# Tuning a minibinder against a GatB/YqeY domain protein

The target is a GatB/YqeY domain-containing protein from a Caldilineaceae bacterium, possibly just one domain of it. Its site spans two helices and their connecting loop, where arginines and lysines surround a small hydrophobic patch.

Target sequence: MSIIILRERMSQDLRTAMKHRDKVAVSLLRTLMATLDNAEAVAVDHANLPKVPTTERYEVARKELTPDEIQQLLERELADRQCTRNEYVALGLTEEVTRLETEIELIAAYL

Starting 91-residue minibinder: MNLKELVIKLAESISDPEEYEEAAEEFKEEVRKEYEENPDATEDELIDLQIEMFDVANEAAREFGLSDDELEKIDDAIADVYFELLDELSQ

Structure prediction before any mutation:
């Protein structure tokens, strides 16, 4: 799934969550969208070019996430929450477990 | 102050609980004022405004170097205010 299609799906899901006042889903989607933005904002390379005497500048290509990179990112987010859920189960934190299970399902829907 | 300036103030004041709480109350009052001045507001228009405030919060968090937890706190404050209005529209 391309990053453009994923962002459009997440934007539609965010609006749906807002219409339902689903605070857990809104918070998760905002976090995922920010994570994707940060991953794409990373500079890919530094040009080792001679100095240009004018106002010309070299622009590093923005890293566009590939479908494999998107999947790895989402799987990492999923794994982190699964780990935290297991800790909260052991502590008996039922409300937090329920919130994390909701987040896990939402992330899995994009995989 | 307008809504965007108040969201920036939330981000700017996040480390000072008294200033943050004052900014949060001011934001809530300004959102309600603008809603009352626009009696034709639809659900989609309120959602569009909430998304706009989320985007302002994200930009401000980047400028001030806020943590993910600090941005989440600001997003939650924005959502709380707008969810109240959405509930009132449903009544």
């Amino acid at each position: 799934m391309s990053i453009i299609i994923l962002r459009e799906r997440m934007s539609q899901d965010l609006r749906t969550a807002m219409k339902h006042r689903d605070k857990v889903a809104v918070s998760l989607l905002r976090t995922l969208m920010a994570t994707l933005d940060n991953a794409e904002a990373v500079a890919v390379d530094h040009a080792n070019l001679p100095k240009v005497p004018t106002t010309e500048r070299y622009e590093v290509a923005r890293k566009e996430l590939t479908p494999d990179e998107i999947q790895q990112l989402l799987e990492r987010e999923l794994a982190d929450r699964q780990c935290t859920r297991n800790e909260y189960v052991a502590l008996g934190l039922t409300e937090e477990v329920t919130r994390l299970e909701t987040e896990i399902e939402l992330i899995a829907a994009y995989l | 102050m307008n809504l965007k300036e108040l969201v920036i103030k939330l981000a700017e004041s996040i480390s000072d609980p008294e200033e943050y709480e004052e900014a949060a109350e001011e934001f809530k009052e300004e959102v309600r004022k603008e809603y009352e001045e626009n009696p034709d507001a639809t659900e989609d228009e309120l959602i569009d405004l909430q998304i706009e405030m989320f985007d302002v919060a994200n930009e401000a968090a980047r400028e001030f170097g806020l943590s993910d937890d600090e941005l989440e706190k600001i997003d939650d404050a924005i959502a709380d205010v707008y969810f109240e209005l959405l509930d009132e529209l449903s009544q």

The structures and effects on binding below are computed, so treat them as plausible estimates rather than measurements.

The binder faces the site with helices 3 and 4. Its I47, I51, F54 and F83 gather around the target's M18, while acidic side chains pair with the target's R15, K19, R21, K23 and R30. Each candidate edits the binder and is compared with the template, meaning the best design so far.

## Helix 3 and the start of helix 4

D44L/D48I is predicted to be very harmful. In the template, both helix 3 aspartates form salt bridges with the target's R15, and D44 also pairs with K19. With hydrophobic replacements, no reliable binding arrangement emerges. Leucine and isoleucine cannot balance those positive charges, which is the likely problem. Neither edit is kept.

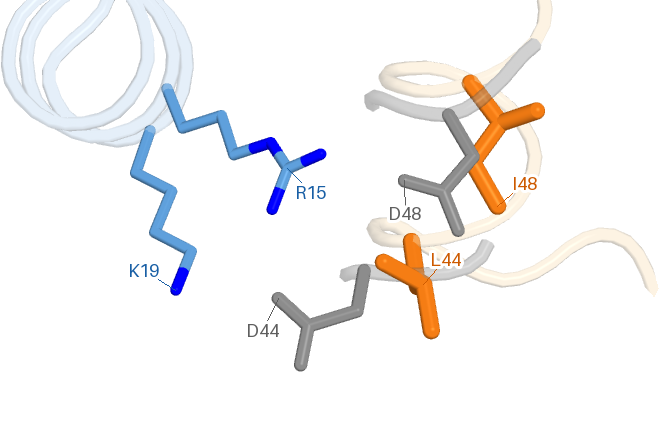
D44L/D48I beside target R15 and K19, with old side chains in gray, new ones in orange and target residues in blue. The close-ups each come from a single predicted structure, whose polar contacts are dashed; the text counts only contacts that most of the models share.

N58Q/D68Q gives stronger predicted binding. N58 only grazes the target, whereas the longer Q58 hydrogen bonds to the target's D37. On helix 4, D68 has no lasting contact, but Q68 rests against the target's T31. Binder L86 also gains packing against target R21. Extra reach may help at either edited position, and this candidate becomes the template.

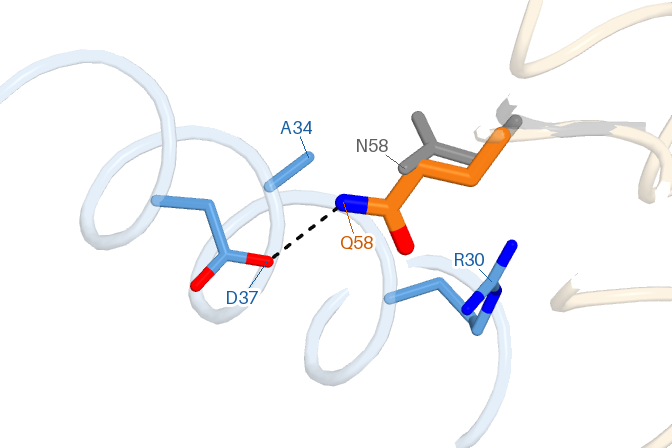
N58Q with target R30, A34 and D37.

D48E/F54Y is predicted to be harmless, with no clear gain. E48 preserves the salt bridge to target R15. Y54 keeps the contacts with target V26 and R30 but leaves M18. Retaining an acid and an aromatic ring seems to be enough here, and the template stays as it is.

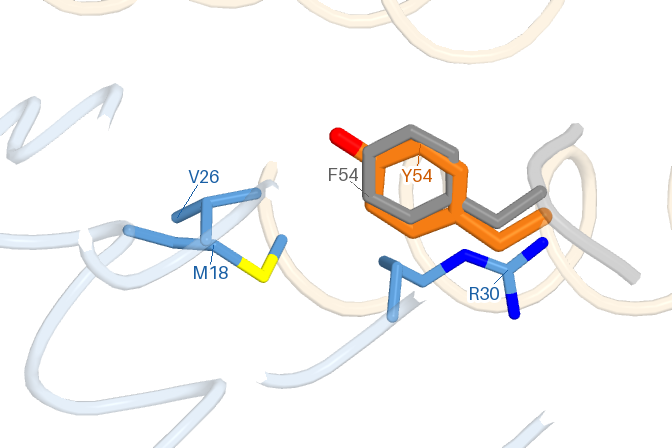
F54Y with target M18, V26 and R30.

## Around the hydrophobic patch

With I51L/A79L, predicted binding is weaker. L51 stays on the target's M18 while trading R15 for L14. L79 reaches the target's K23 and V26, where alanine has no persistent contact. The added packing doesn't explain the decline, though a bulky residue at 79 might hinder close seating of helix 4. The pair is dropped.

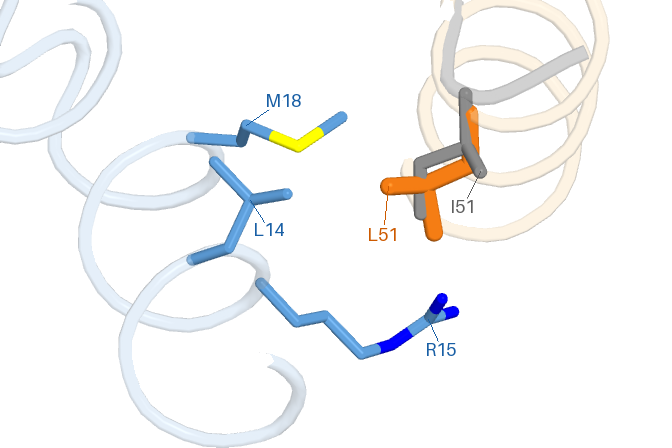
I51L with target L14, R15 and M18.

A79L/F83I is predicted to be harmful. L79 again meets the target's K23 and V26. F83 lies across target R21, K23 and V26, but I83 reaches only K23, and binder D76 loses its contact with that lysine. Added bulk at 79 or reduced coverage at 83 could be responsible, and the template stands.

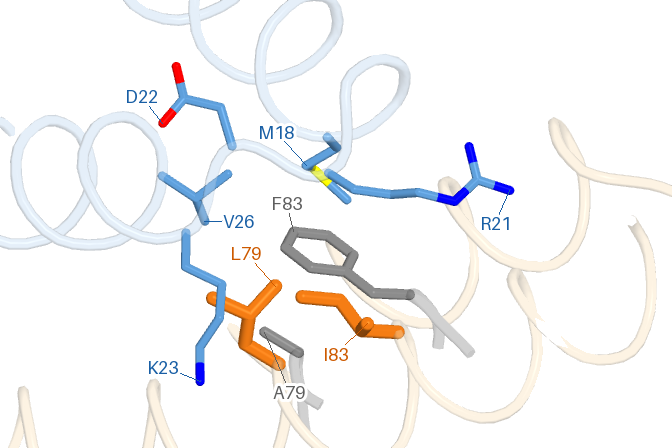
F83I and A79L with target M18, R21, K23 and V26.

For D80E/F83Y, predicted binding is much weaker. D80 forms a salt bridge with the target's K23, but E80 finds no stable partner despite its identical charge. Y83 holds on to target R21 and K23 while losing V26, and binder Q68, D76 and L86 lose packing too. This region may have little room for an extra methylene or hydroxyl. Both edits are discarded.

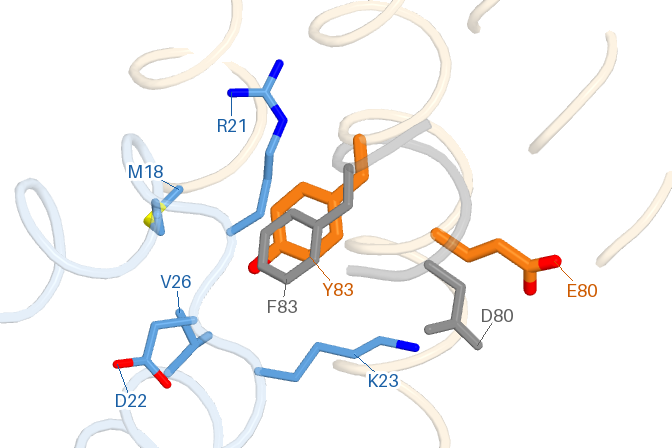
F83Y and D80E with target M18, R21, K23 and V26.

Q50A/I51L is predicted to be helpful. Alanine gives up most of Q50's contact with the target's M18, and position 51 shifts from target R15 and M18 to L14 and R15. Binder F83 now reaches M18, while Q58 gains a hydrogen bond to target R30 and D75 packs against that arginine.

Trimming Q50 may let the hydrophobic side chains settle more closely. Neither edit can take sole credit, but the result casts suspicion on A79L in the earlier I51L pair. This becomes the template, in which Q68 hydrogen bonds to target T35 and R62 pairs with target D37.

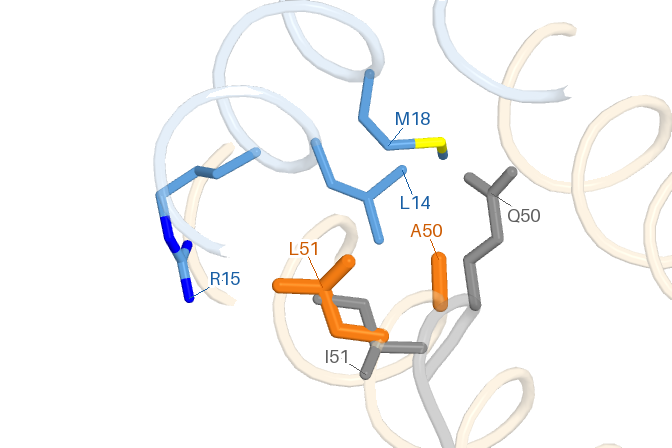
I51L and Q50A with target L14, R15 and M18.

## The ends of the interface and beyond

I47L/Q68E weakens predicted binding. L47 keeps the target's M18 and K19 but loses R15, and binder D44 loses its salt bridge to K19. E68 retains the hydrogen bond to target T35 and adds one to N38. A poorer fit around 47 may outweigh that addition, although the new charge at 68 could also carry a cost. Neither edit goes forward.

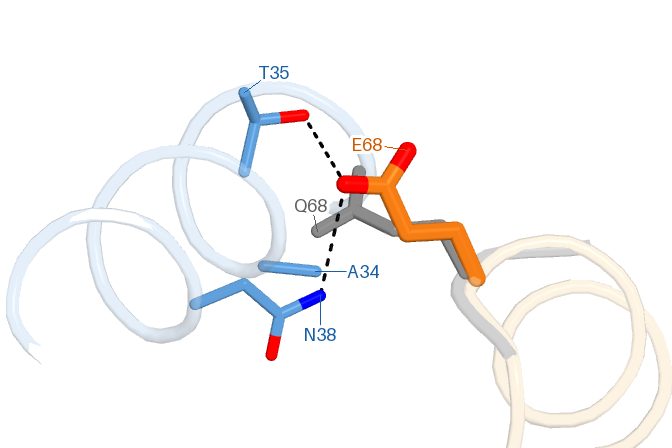
Q68E with target A34, T35 and N38, the old binder overlaid on the new pose.

Y20L/L49M leaves predicted binding essentially unchanged. Position 20 on helix 2 and position 49 on helix 3 make no sustained contact with the target before or after the edits, which probably explains the indifference. The template is retained.

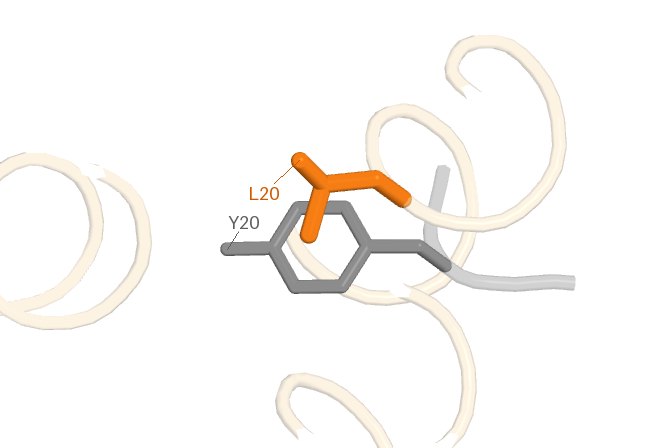
Y20L, with no target residue near enough to draw.

## Along helix 4 and its neighbors

F83I/D87N is predicted to be strongly harmful. In the template, F83 spans the target's M18, R21, K23 and V26, and D87 forms a salt bridge with R21. I83 instead touches target L14 and M18, while N87 brushes R30. Such different partners suggest that the binder shifts after losing its hold on the target's loop. The edits are set aside.

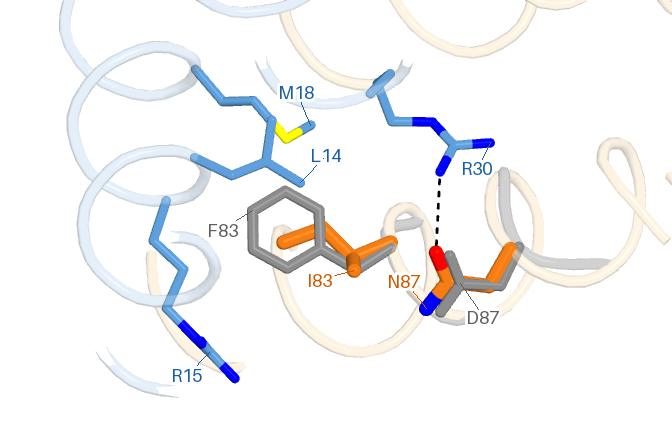
F83I/D87N with target L14, R15, M18 and R30, the old binder overlaid on the new pose.

With E72Q/A79N, predicted binding is weaker. Q72 keeps the hydrogen bond to the target's S27. N79 only skims target M18 and V26, while binder F83 loses V26. As with leucine, a larger residue at 79 may disturb the local fit, but removing a negative charge near this basic site could matter too. The template is unchanged.

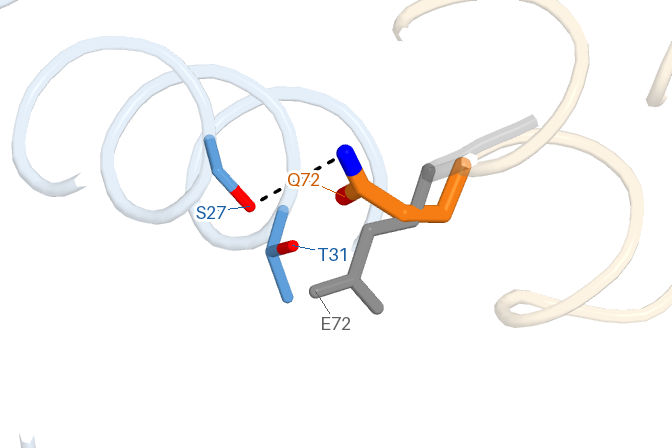
E72Q with target S27 and T31.

R62H/Q68N is predicted to be harmless. At position 62 on helix 3, a hydrogen bond replaces the salt bridge to the target's D37. Position 68 moves its hydrogen bond from target T35 to N38. This polar edge seems to accept alternative pairings, but without a gain they are not adopted.

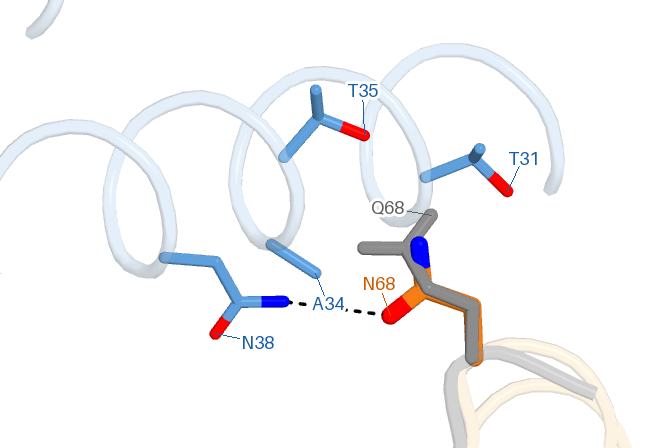
Q68N with target T31, A34, T35 and N38.

F83K/L86R makes predicted binding far weaker. Both original side chains cover the target's M18 and R21. Now K83 sits near the target's K23, R86 sits against R21, and binder D80 loses its salt bridge to K23. Repulsion between positive charges, together with lost hydrophobic cover, is the likely cause. The candidate is dropped.

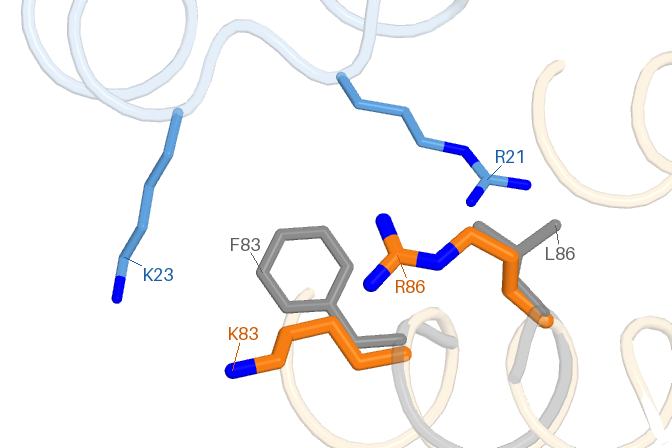
F83K/L86R with target R21 and K23, the old binder overlaid on the new pose.

Q68A/L86N is predicted to be very harmful. A68 cannot keep the side-chain hydrogen bond to target T35. N86 still lies against target R21 but loses both the M18 contact and the backbone hydrogen bond to R21. A small polar amide is probably a poor substitute for leucine beside methionine, though both ends of helix 4 lose contacts at once. The template stands.

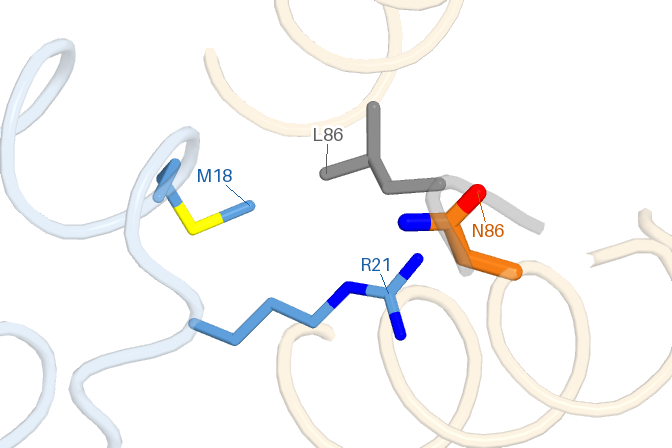
L86N with target M18 and R21.

## The central contacts and their polar rim

For L51W/F54I, predicted binding is much weaker. In the template, L51 contacts the target's L14 and R15, while F54 nestles among L14, M18, V26 and R30. The candidate cannot be placed reliably, so there are no new contacts to interpret. Tryptophan may be too large at 51, or isoleucine may fail to fill the ring's space at 54. Neither is kept.

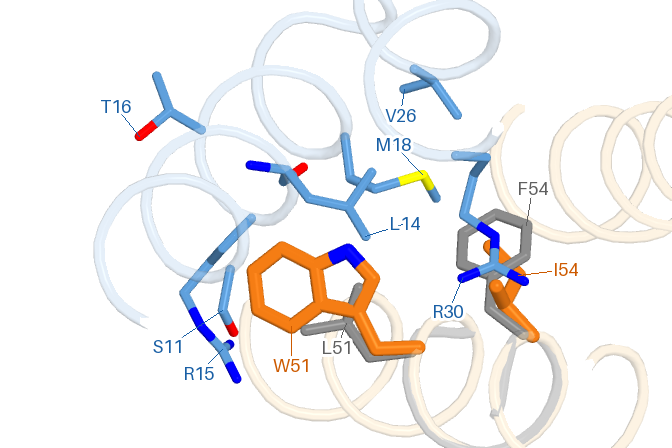
L51W/F54I overlaid on the earlier design's pose, with target L14, R15, M18, V26 and R30.

E43R/F83L has little effect on predicted binding. R43 gives up the glutamate's packing against target K19 and its salt bridge to R21, suggesting these are dispensable. L83 loses target V26 but keeps M18, R21 and K23. Leucine thus preserves more of the phenylalanine's footprint than isoleucine does, perhaps because it branches farther from the backbone. The template stays.

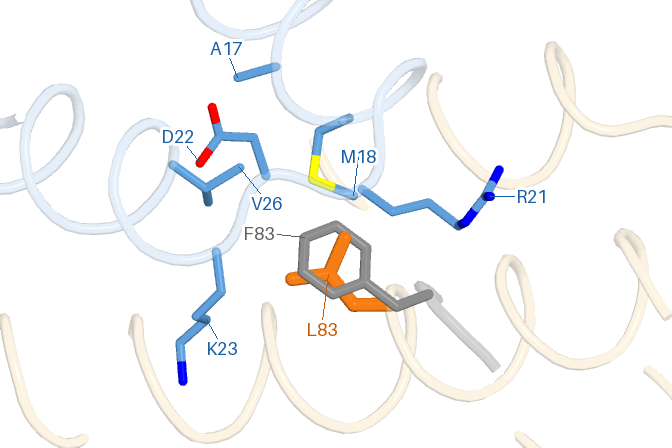
F83L with target M18, R21, K23 and V26.

D76E/L86V is predicted to be harmful. D76 leans on the target's K23, whereas E76 has no consistent contact. V86 keeps the packing and backbone hydrogen bond with target R21 but no longer reaches M18. Arginine and asparagine at 86 also lose M18, so that contact plausibly matters, although D76E may contribute. Both edits are left behind.

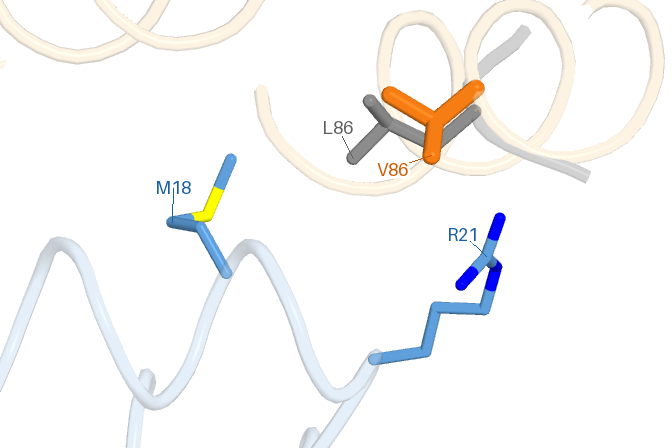
L86V with target M18 and R21.

With Q68Y/A79S, predicted binding is about the same. Y68 exchanges the hydrogen bond to target T35 for one to N38 and lays its ring against A34 and T35. S79, like alanine, just grazes target V26. This fits a roomy position at 68 and a preference for small residues at 79. The template is not replaced.

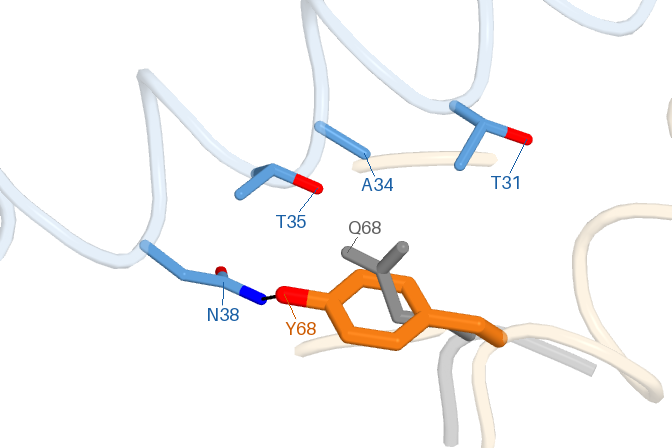
Q68Y with target T31, A34, T35 and N38.

F54E/D76Q is predicted to be severely harmful. E54 forms a salt bridge with the target's R30 but abandons L14, M18 and V26, and Q76 has only glancing contact with target K23 and S27. Binder D44 and D55 gain salt bridges as well, yet these pairings apparently cannot make up for the lost packing. The candidate is discarded.

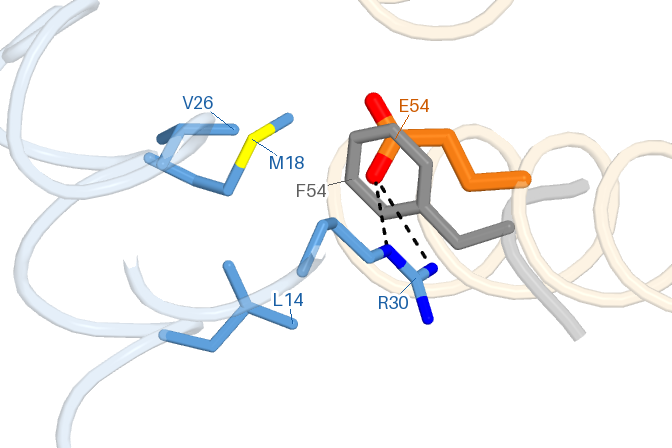
F54E with target L14, M18, V26 and R30.

## The whole interface

The best design overall carries Q50A/I51L/N58Q/D68Q. Its predicted binding is much stronger than the starting design's, and its interface is modelled with confidence.

Final sequence: MNLKELVIKLAESISDPEEYEEAAEEFKEEVRKEYEENPDATEDELIDLALEMFDVAQEAAREFGLSQDELEKIDDAIADVYFELLDELSQ

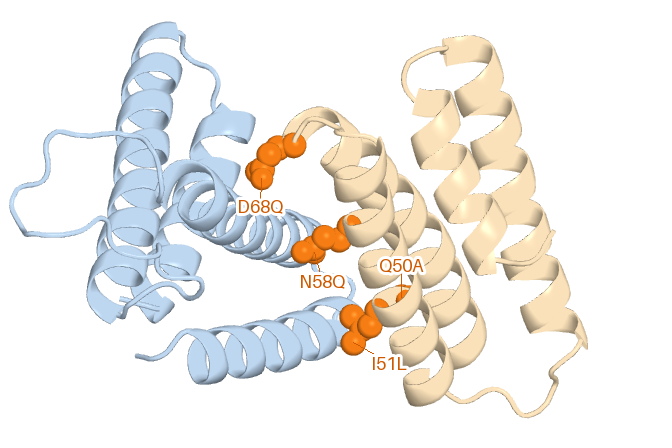
The final complex, with the target in pale blue, the binder in pale orange and side chains that differ from the start as orange spheres.

Because the edits come in pairs, preferences at single positions are inferences. The predictions favor hydrophobic cover over the target's L14, M18 and V26, supplied by binder I47, L51, F54, F83 and L86. That means an aromatic ring at 54, phenylalanine or leucine at 83, and leucine's reach at 86. Nearby, they favor alanine at 50 together with leucine at 51, and alanine or serine at 79.

Around that center, the predictions favor acids facing the target's bases: binder D44 with K19, D48 with R15, D75 with R30, D80 with K23 and D87 with R21. The polar edge suits glutamine at 58 and an uncharged hydrogen-bonding side chain at 68.

They argue against making 44 and 48 both hydrophobic, placing positive charges at 83 and 86, adding bulk at 79, shortening 86 or removing the ring at 54. Even lengthening aspartate to glutamate at 76 or 80 accompanies weaker predicted binding, so this target appears to want the fit of a side chain matched as carefully as its charge.